The target, a DUF3791 domain-containing protein from Bacillota (possibly a single domain of it): MEYSEVLSYFKNDIRNNPDIEIILLKHGYMIFYWDDVEHSYYHISELIQSPEKLYEILNKEFEK

The starting binder, a nanobody of 121 residues: EVQLVESGGGTVQPGGSLRLSCEVSGTNFRIIFMGWDRQAPGKQRELVATIFDTGSTLYADSVKGRFAISRDKDKNTVYLEMNNLKPEDTAVYYCDVLIAGSTRGAFEESWGQGTQVTVSS

Here is the predicted structure of the unmutated complex.
Amino acid sequence: MEYSEVLSYFKNDIRNNPDIEIILLKHGYMIFYWDDVEHSYYHISELIQSPEKLYEILNKEFEK
Amino acid sequence: EVQLVESGGGTVQPGGSLRLSCEVSGTNFRIIFMGWDRQAPGKQRELVATIFDTGSTLYADSVKGRFAISRDKDKNTVYLEMNNLKPEDTAVYYCDVLIAGSTRGAFEESWGQGTQVTVSS
């Protein structure tokens, strides 16, 4: 499994949830929620270092 | 903008200990995580340890049980206690910080200048 396959699988879920941001960092991904009221980010993941972990978290987040 | 200043590197014998420090300064940001990368000659940069704003920690398998990461929130300073050092730990160690601003997409990951750690007999 590759990261691109995971992101493609959740493409529509990501598009439909613009306050969820998935950020590529040097050592993996993190997932954040933008709070319009507080004007701040909350991370909903720690550093994600595998496509399998990214799938697991997004699957839970989008209730699939 | 943030500024990162690493210190605490040096040369030690195998089995020795060192403590690295990194102070993060600047304004108008929230620190998401602080941590340490390292790069040995001829190798790619690798994650060593990370501490998140929640207090959670992450370690590379090669350093678990030997290294301990901690932070001082009052000083925006992260520490790496390195114990039972091995020649394989020889590398330049870089402070690694992720910050977020108050606007959408305002993420910045930054690294310091690096501090040399040498473990040799």

The site lay on target strands bearing the nonpolar side chains of Ile23, Leu25, Met30, Phe32, Trp34 and Tyr41. Nearby loops supplied charged and polar groups, including Asp19, Lys26, His27, Asp36 and Glu46. The nanobody engaged this surface with all three CDRs and part of its framework. Residues are numbered sequentially along each chain, not by an antibody scheme.

All structures and effects on binding described here were computed, not measured in a laboratory. Each mutant was compared with the reference, the best design up to that point.

F107Y added a hydroxyl to a CDR3 ring that lay against the target's Ile23, Phe32 and Tyr41. The prediction was a probable improvement, and the mutant became the reference. Tyrosine kept Ile23 and Tyr41, while the contact with Phe32 passed to the binder's Leu98. The position apparently suited an aromatic ring with a polar tip, although no new hydrogen bond explained the gain.

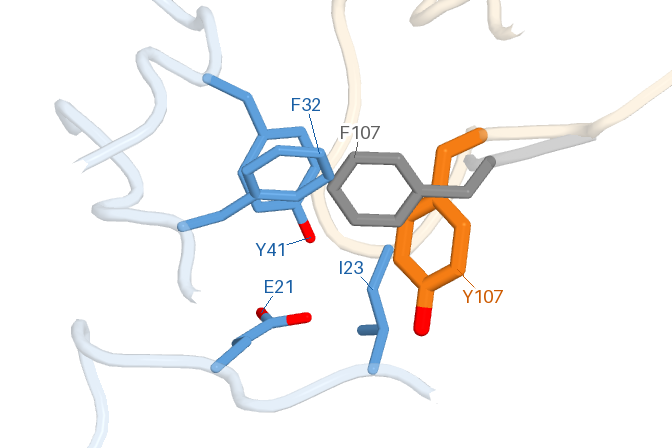
F107Y beside the target's Glu21, Ile23, Phe32 and Tyr41, with the old side chain in gray, the new one in orange and target residues in blue. These views use one predicted model apiece and draw its polar contacts as dashes; the text counts only contacts that most of the models share.

L98F enlarged the CDR3 leucine that rested on the target's Leu25 and Phe32. The swap was expected to leave a weaker binder and was set aside. Phenylalanine reached the same partners, so the contacts did not explain the decline; a flat, rigid ring may simply have fitted less comfortably.

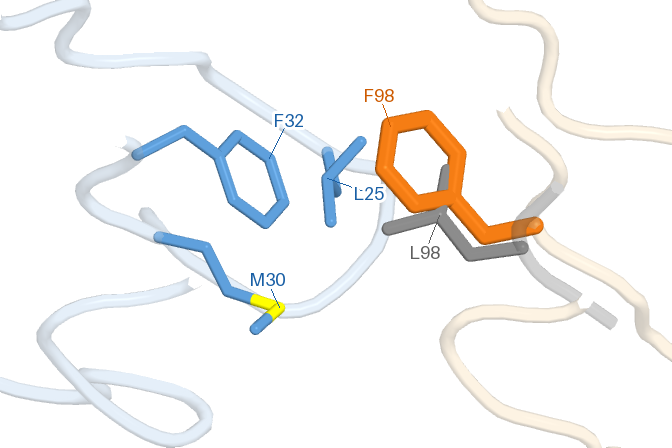
L98F with the target's Leu25, Met30 and Phe32.

R104G removed a CDR3 side chain that formed salt bridges with the target's Asp19, Glu21 and Asp36, hydrogen-bonded to the Pro18 backbone and lay against Trp34. Predicted affinity fell sharply. Glycine only grazed Trp34 and Tyr41, and although the binder's Tyr107 now met Glu21, its Gly105 lost a backbone hydrogen bond to Tyr41. The acidic cluster had lost its counter-charge, and the added flexibility may also have loosened the loop.

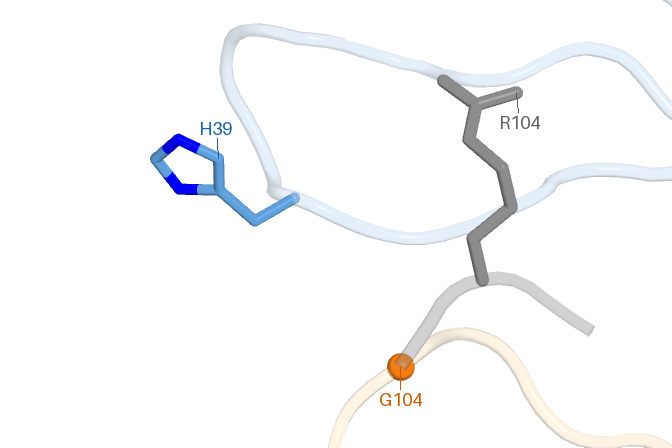
R104G, with the old binder laid onto the new pose and the target's His39 drawn.

A100V lengthened a CDR3 alanine that scarcely reached the target's Tyr41. The model indicated a probable improvement, and the mutation was carried forward with F107Y. Valine packed properly against Tyr41, suggesting that its extra methyl groups filled unused space beside the ring.

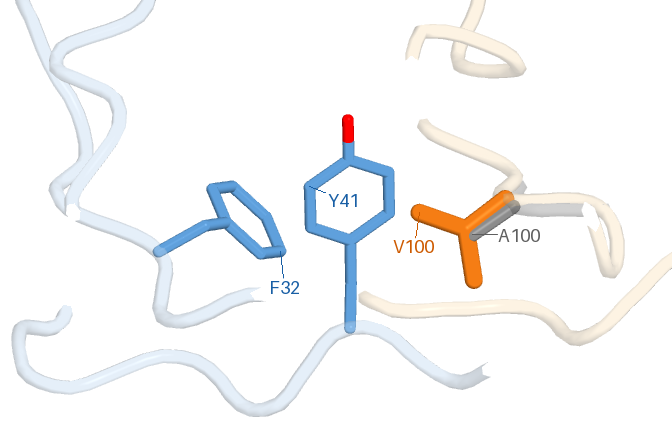
A100V with the target's Phe32 and Tyr41.

R30L replaced the CDR1 arginine that hydrogen-bonded to the backbone of the target's Tyr41. This gave a weaker binder in the prediction, and arginine was retained. Leucine found no lasting partner, probably because it is shorter and has no side-chain donor to offer a backbone carbonyl.

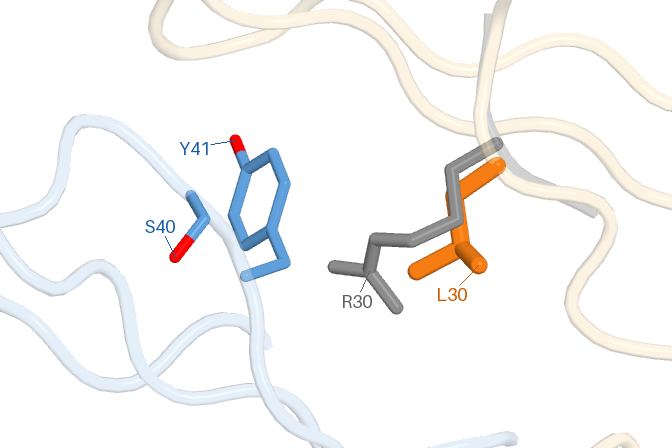
R30L with the target's Ser40 and Tyr41.

S102Y put a large ring in place of a CDR3 serine that brushed the target's Trp34 and His39. Computed affinity rose, and this mutant became the reference. Tyrosine itself touched Trp34, His39 and Ser40 only lightly, but the binder's Val100 now packed against the target's Phe32 as well. The benefit may therefore have been indirect, arising from a better-seated loop.

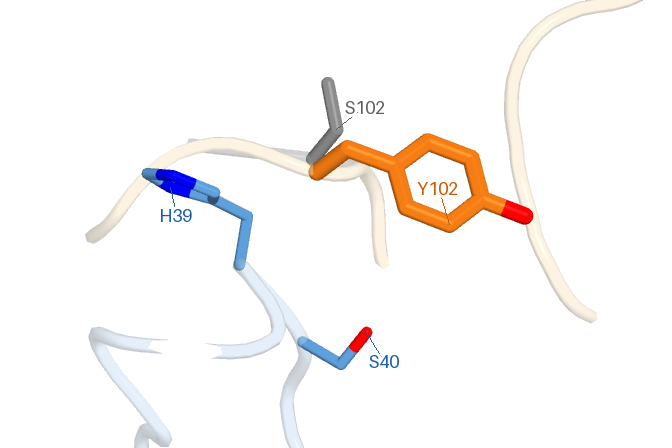
S102Y with the target's His39 and Ser40.

F52H altered the CDR2 ring that sat against the target's Met30, Glu46 and Leu47. The computed verdict was a probable impairment, so the reference stood. Histidine kept Glu46 and hydrogen-bonded to the backbone of the target's Ile44 and Ser45, but gave up Met30 and Leu47. The binder's Ile32 also shifted from the target's Met30, Phe32 and His43 to Ile44. The new hydrogen bonds seemingly did not repay the disturbed nonpolar packing.

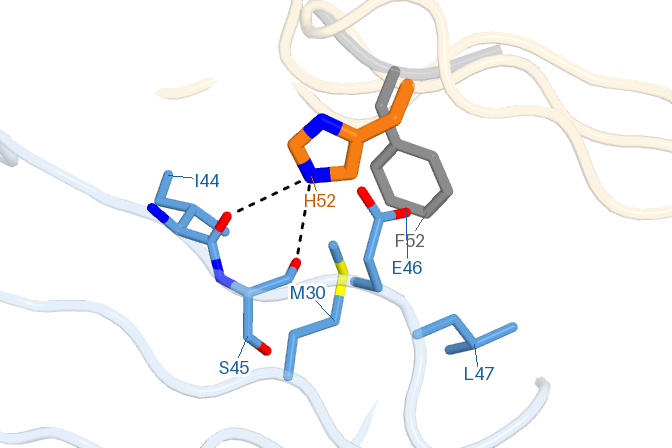
F52H with the target's Met30, Ile44, Ser45, Glu46 and Leu47.

F52Y added a hydroxyl to the same ring, between the target's Met30, Glu46 and Leu47. The mutant was predicted to bind about equally well and was not adopted. Tyrosine still packed on Met30 and Glu46 and now hydrogen-bonded to the Leu47 backbone, while the binder's Ile32 lost Met30. Taken with the histidine result, this suggested that a six-membered ring reaching Met30 mattered more than added polar bonds.

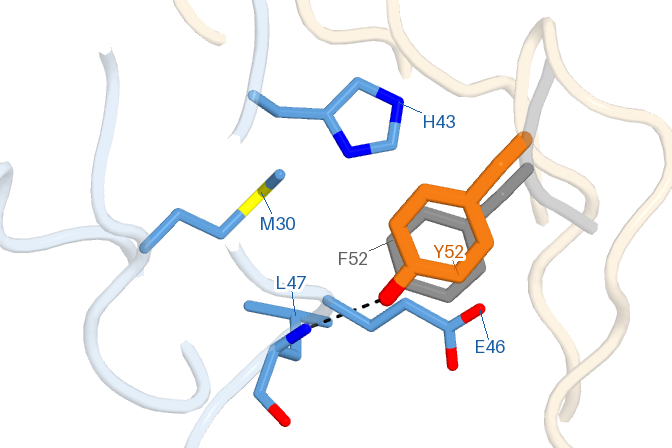
F52Y with the target's Met30, His43, Glu46 and Leu47.

E109I made a nonpolar residue of the CDR3 glutamate that lay on the target's Leu25 and hydrogen-bonded to the Lys26 backbone. Modelled affinity dropped steeply. Isoleucine preserved the packing but not the hydrogen bond. Lys26 gained a salt bridge with the binder's Asp37, yet also lay close to the like charge of the binder's Arg45, and Ile32 and Val100 of the binder each lost some packing. Glutamate probably both anchored the loop and tempered the local positive charge.

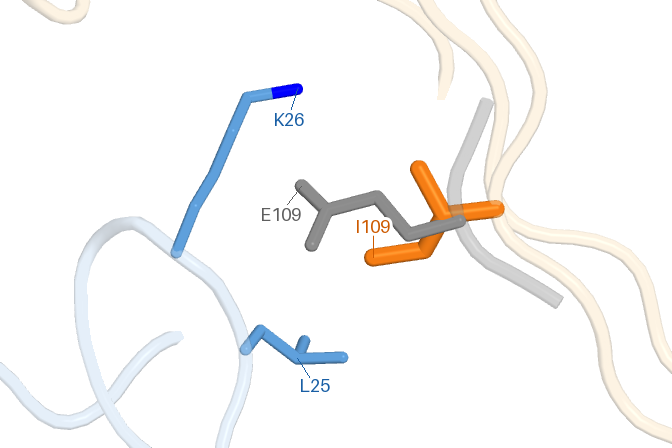
E109I with the target's Leu25 and Lys26.

A106S gave a hydroxyl to a CDR3 alanine in only glancing contact with the target's Tyr41. It was a probable wash in the model, and alanine stayed. Serine was just as marginal, as might be expected of a small change at the fringe of an interface.

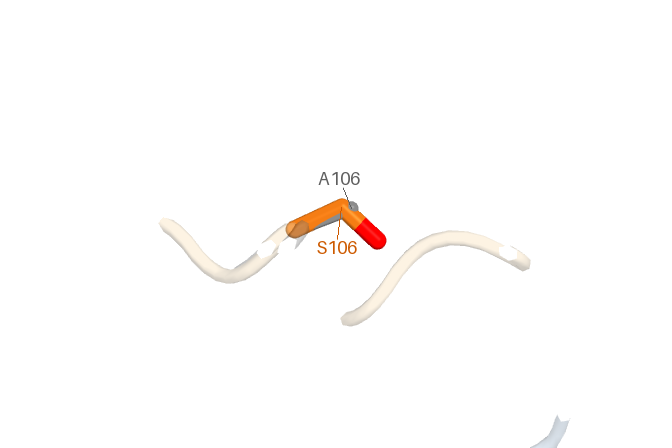
A106S, with no target residue close enough to be drawn.

L98R introduced a charge where the binder's leucine met the target's Leu25 and Phe32. The swap was predicted to leave a far weaker binder. No reliable pose emerged, so contacts could not be assigned, but placing a charged group against a nonpolar patch would plausibly be costly.

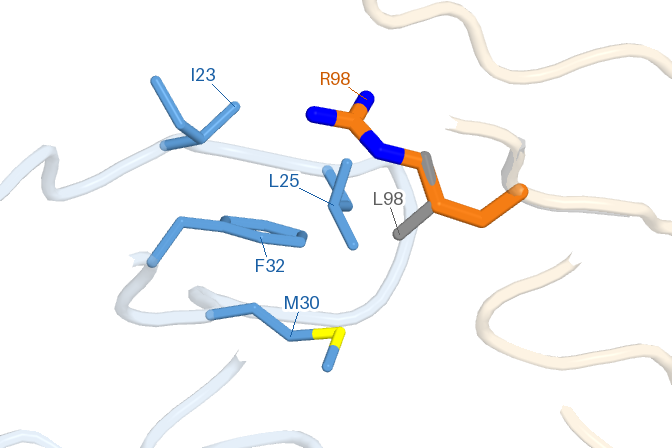
L98R with the target's Ile23, Leu25, Met30 and Phe32.

L98G deleted that leucine side chain from its place against the target's Leu25 and Phe32. Expected affinity fell a long way. Glycine held no stable contact, the binder's Val100 lost the target's Phe32, and the binder's Arg45 lay near the target's positive Lys26. The deletion presumably left a cavity and deprived neighbouring residues of support.

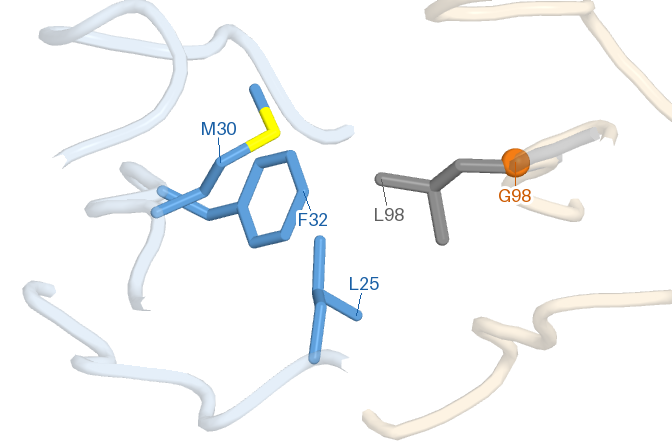
L98G with the target's Leu25, Met30 and Phe32.

E109R reversed the charge of the glutamate that touched the target's Leu25 and bonded to the Lys26 backbone. The prediction was a probable impairment, and a large one. The model could not place the binder with confidence. Arginine, like isoleucine, cannot accept a hydrogen bond through its side chain, and it may also have been repelled by Lys26.

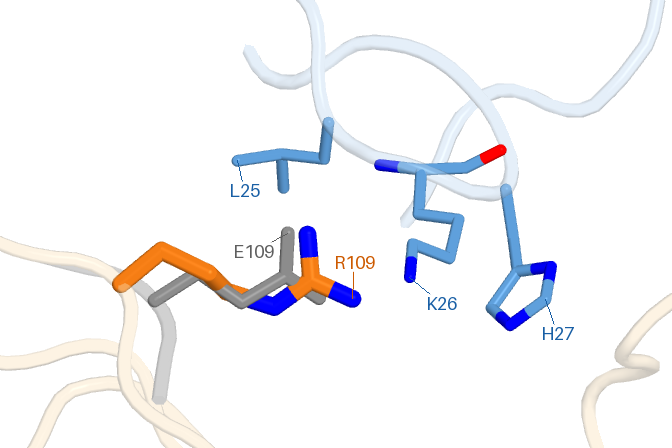
E109R with the target's Leu25, Lys26 and His27.

D53M exchanged the CDR2 aspartate that hydrogen-bonded to the target's His43. The result was modelled as a much weaker binder. Methionine made no persistent contact, which suggested that the histidine needed a short polar partner that a flexible nonpolar chain could not replace.

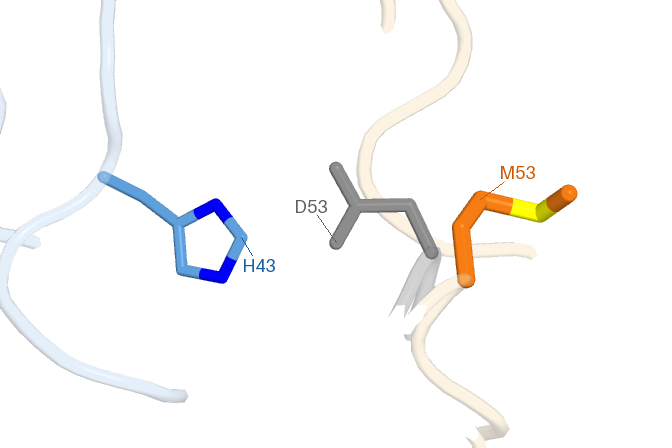
D53M with the target's His43.

L98I moved the branch point of the side chain lying on the target's Leu25 and Phe32. Predicted affinity fell markedly. Isoleucine kept only Leu25; the binder's Phe33 lost Leu25 and Met30, and its Ile32 lost Met30. A new hydrogen bond from the binder's Tyr107 to the target's Glu21 did not compensate. Since larger, smaller, charged and isomeric replacements had all fared worse, the position appeared to select for leucine's particular shape.

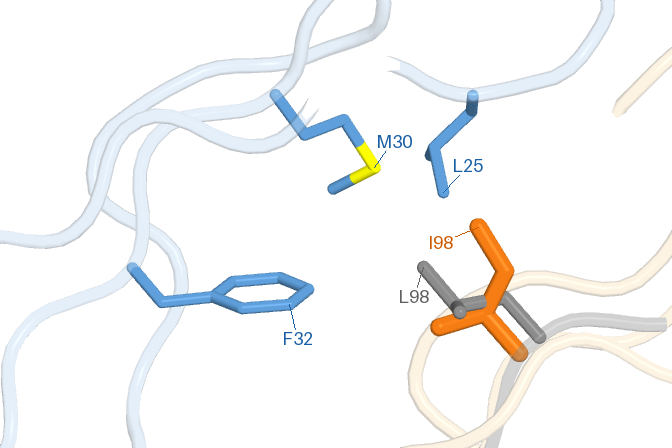
L98I with the target's Leu25, Met30 and Phe32.

I32P placed proline in CDR1, where isoleucine packed against the target's Met30, Phe32 and His43. The model pointed to a severe impairment. Proline retained only Phe32, and more distant contacts vanished too, those of the binder's Arg45 with Lys26 and its Leu58 with Leu47. Shorter reach and a constrained backbone may together have shifted the binder's seating.

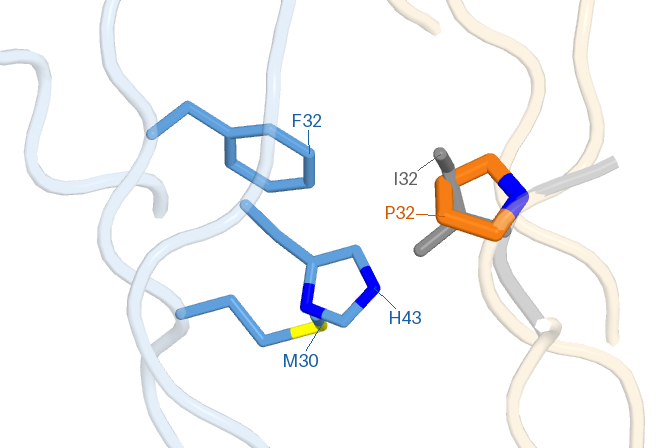
I32P with the target's Met30, Phe32 and His43.

The best design overall was A100V+S102Y+F107Y, with all its mutations in CDR3. It was predicted to bind far better than the starting nanobody, although confidence in its modelled interface was only moderate.

Its sequence: EVQLVESGGGTVQPGGSLRLSCEVSGTNFRIIFMGWDRQAPGKQRELVATIFDTGSTLYADSVKGRFAISRDKDKNTVYLEMNNLKPEDTAVYYCDVLIVGYTRGAYEESWGQGTQVTVSS

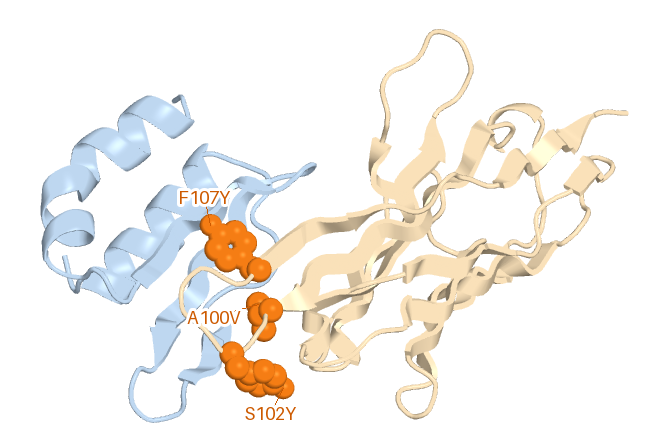
The whole final complex, with the target in pale blue, the binder in pale orange and the side chains that differ from the start as orange spheres.

The predictions favored a closely fitted nonpolar centre over the target's Leu25, Met30 and Phe32, supplied by the binder's Ile32, Phe33 and Leu98, with phenylalanine or tyrosine at position 52. In CDR3 they preferred valine at 100 and tyrosine at 107, both against the target's Tyr41, and tyrosine at 102, while 106 accepted alanine or serine.

Around that centre they favored specific polar partners on the binder: Arg104 for the target's acidic cluster, Asp53 for His43, Glu109 for the Lys26 backbone and Arg30 for the Tyr41 backbone. They argued against trading these for nonpolar residues or glycine, against positive charge at 98 or 109, against proline at 32 or histidine at 52, and against reshaping Leu98, even to its isomer.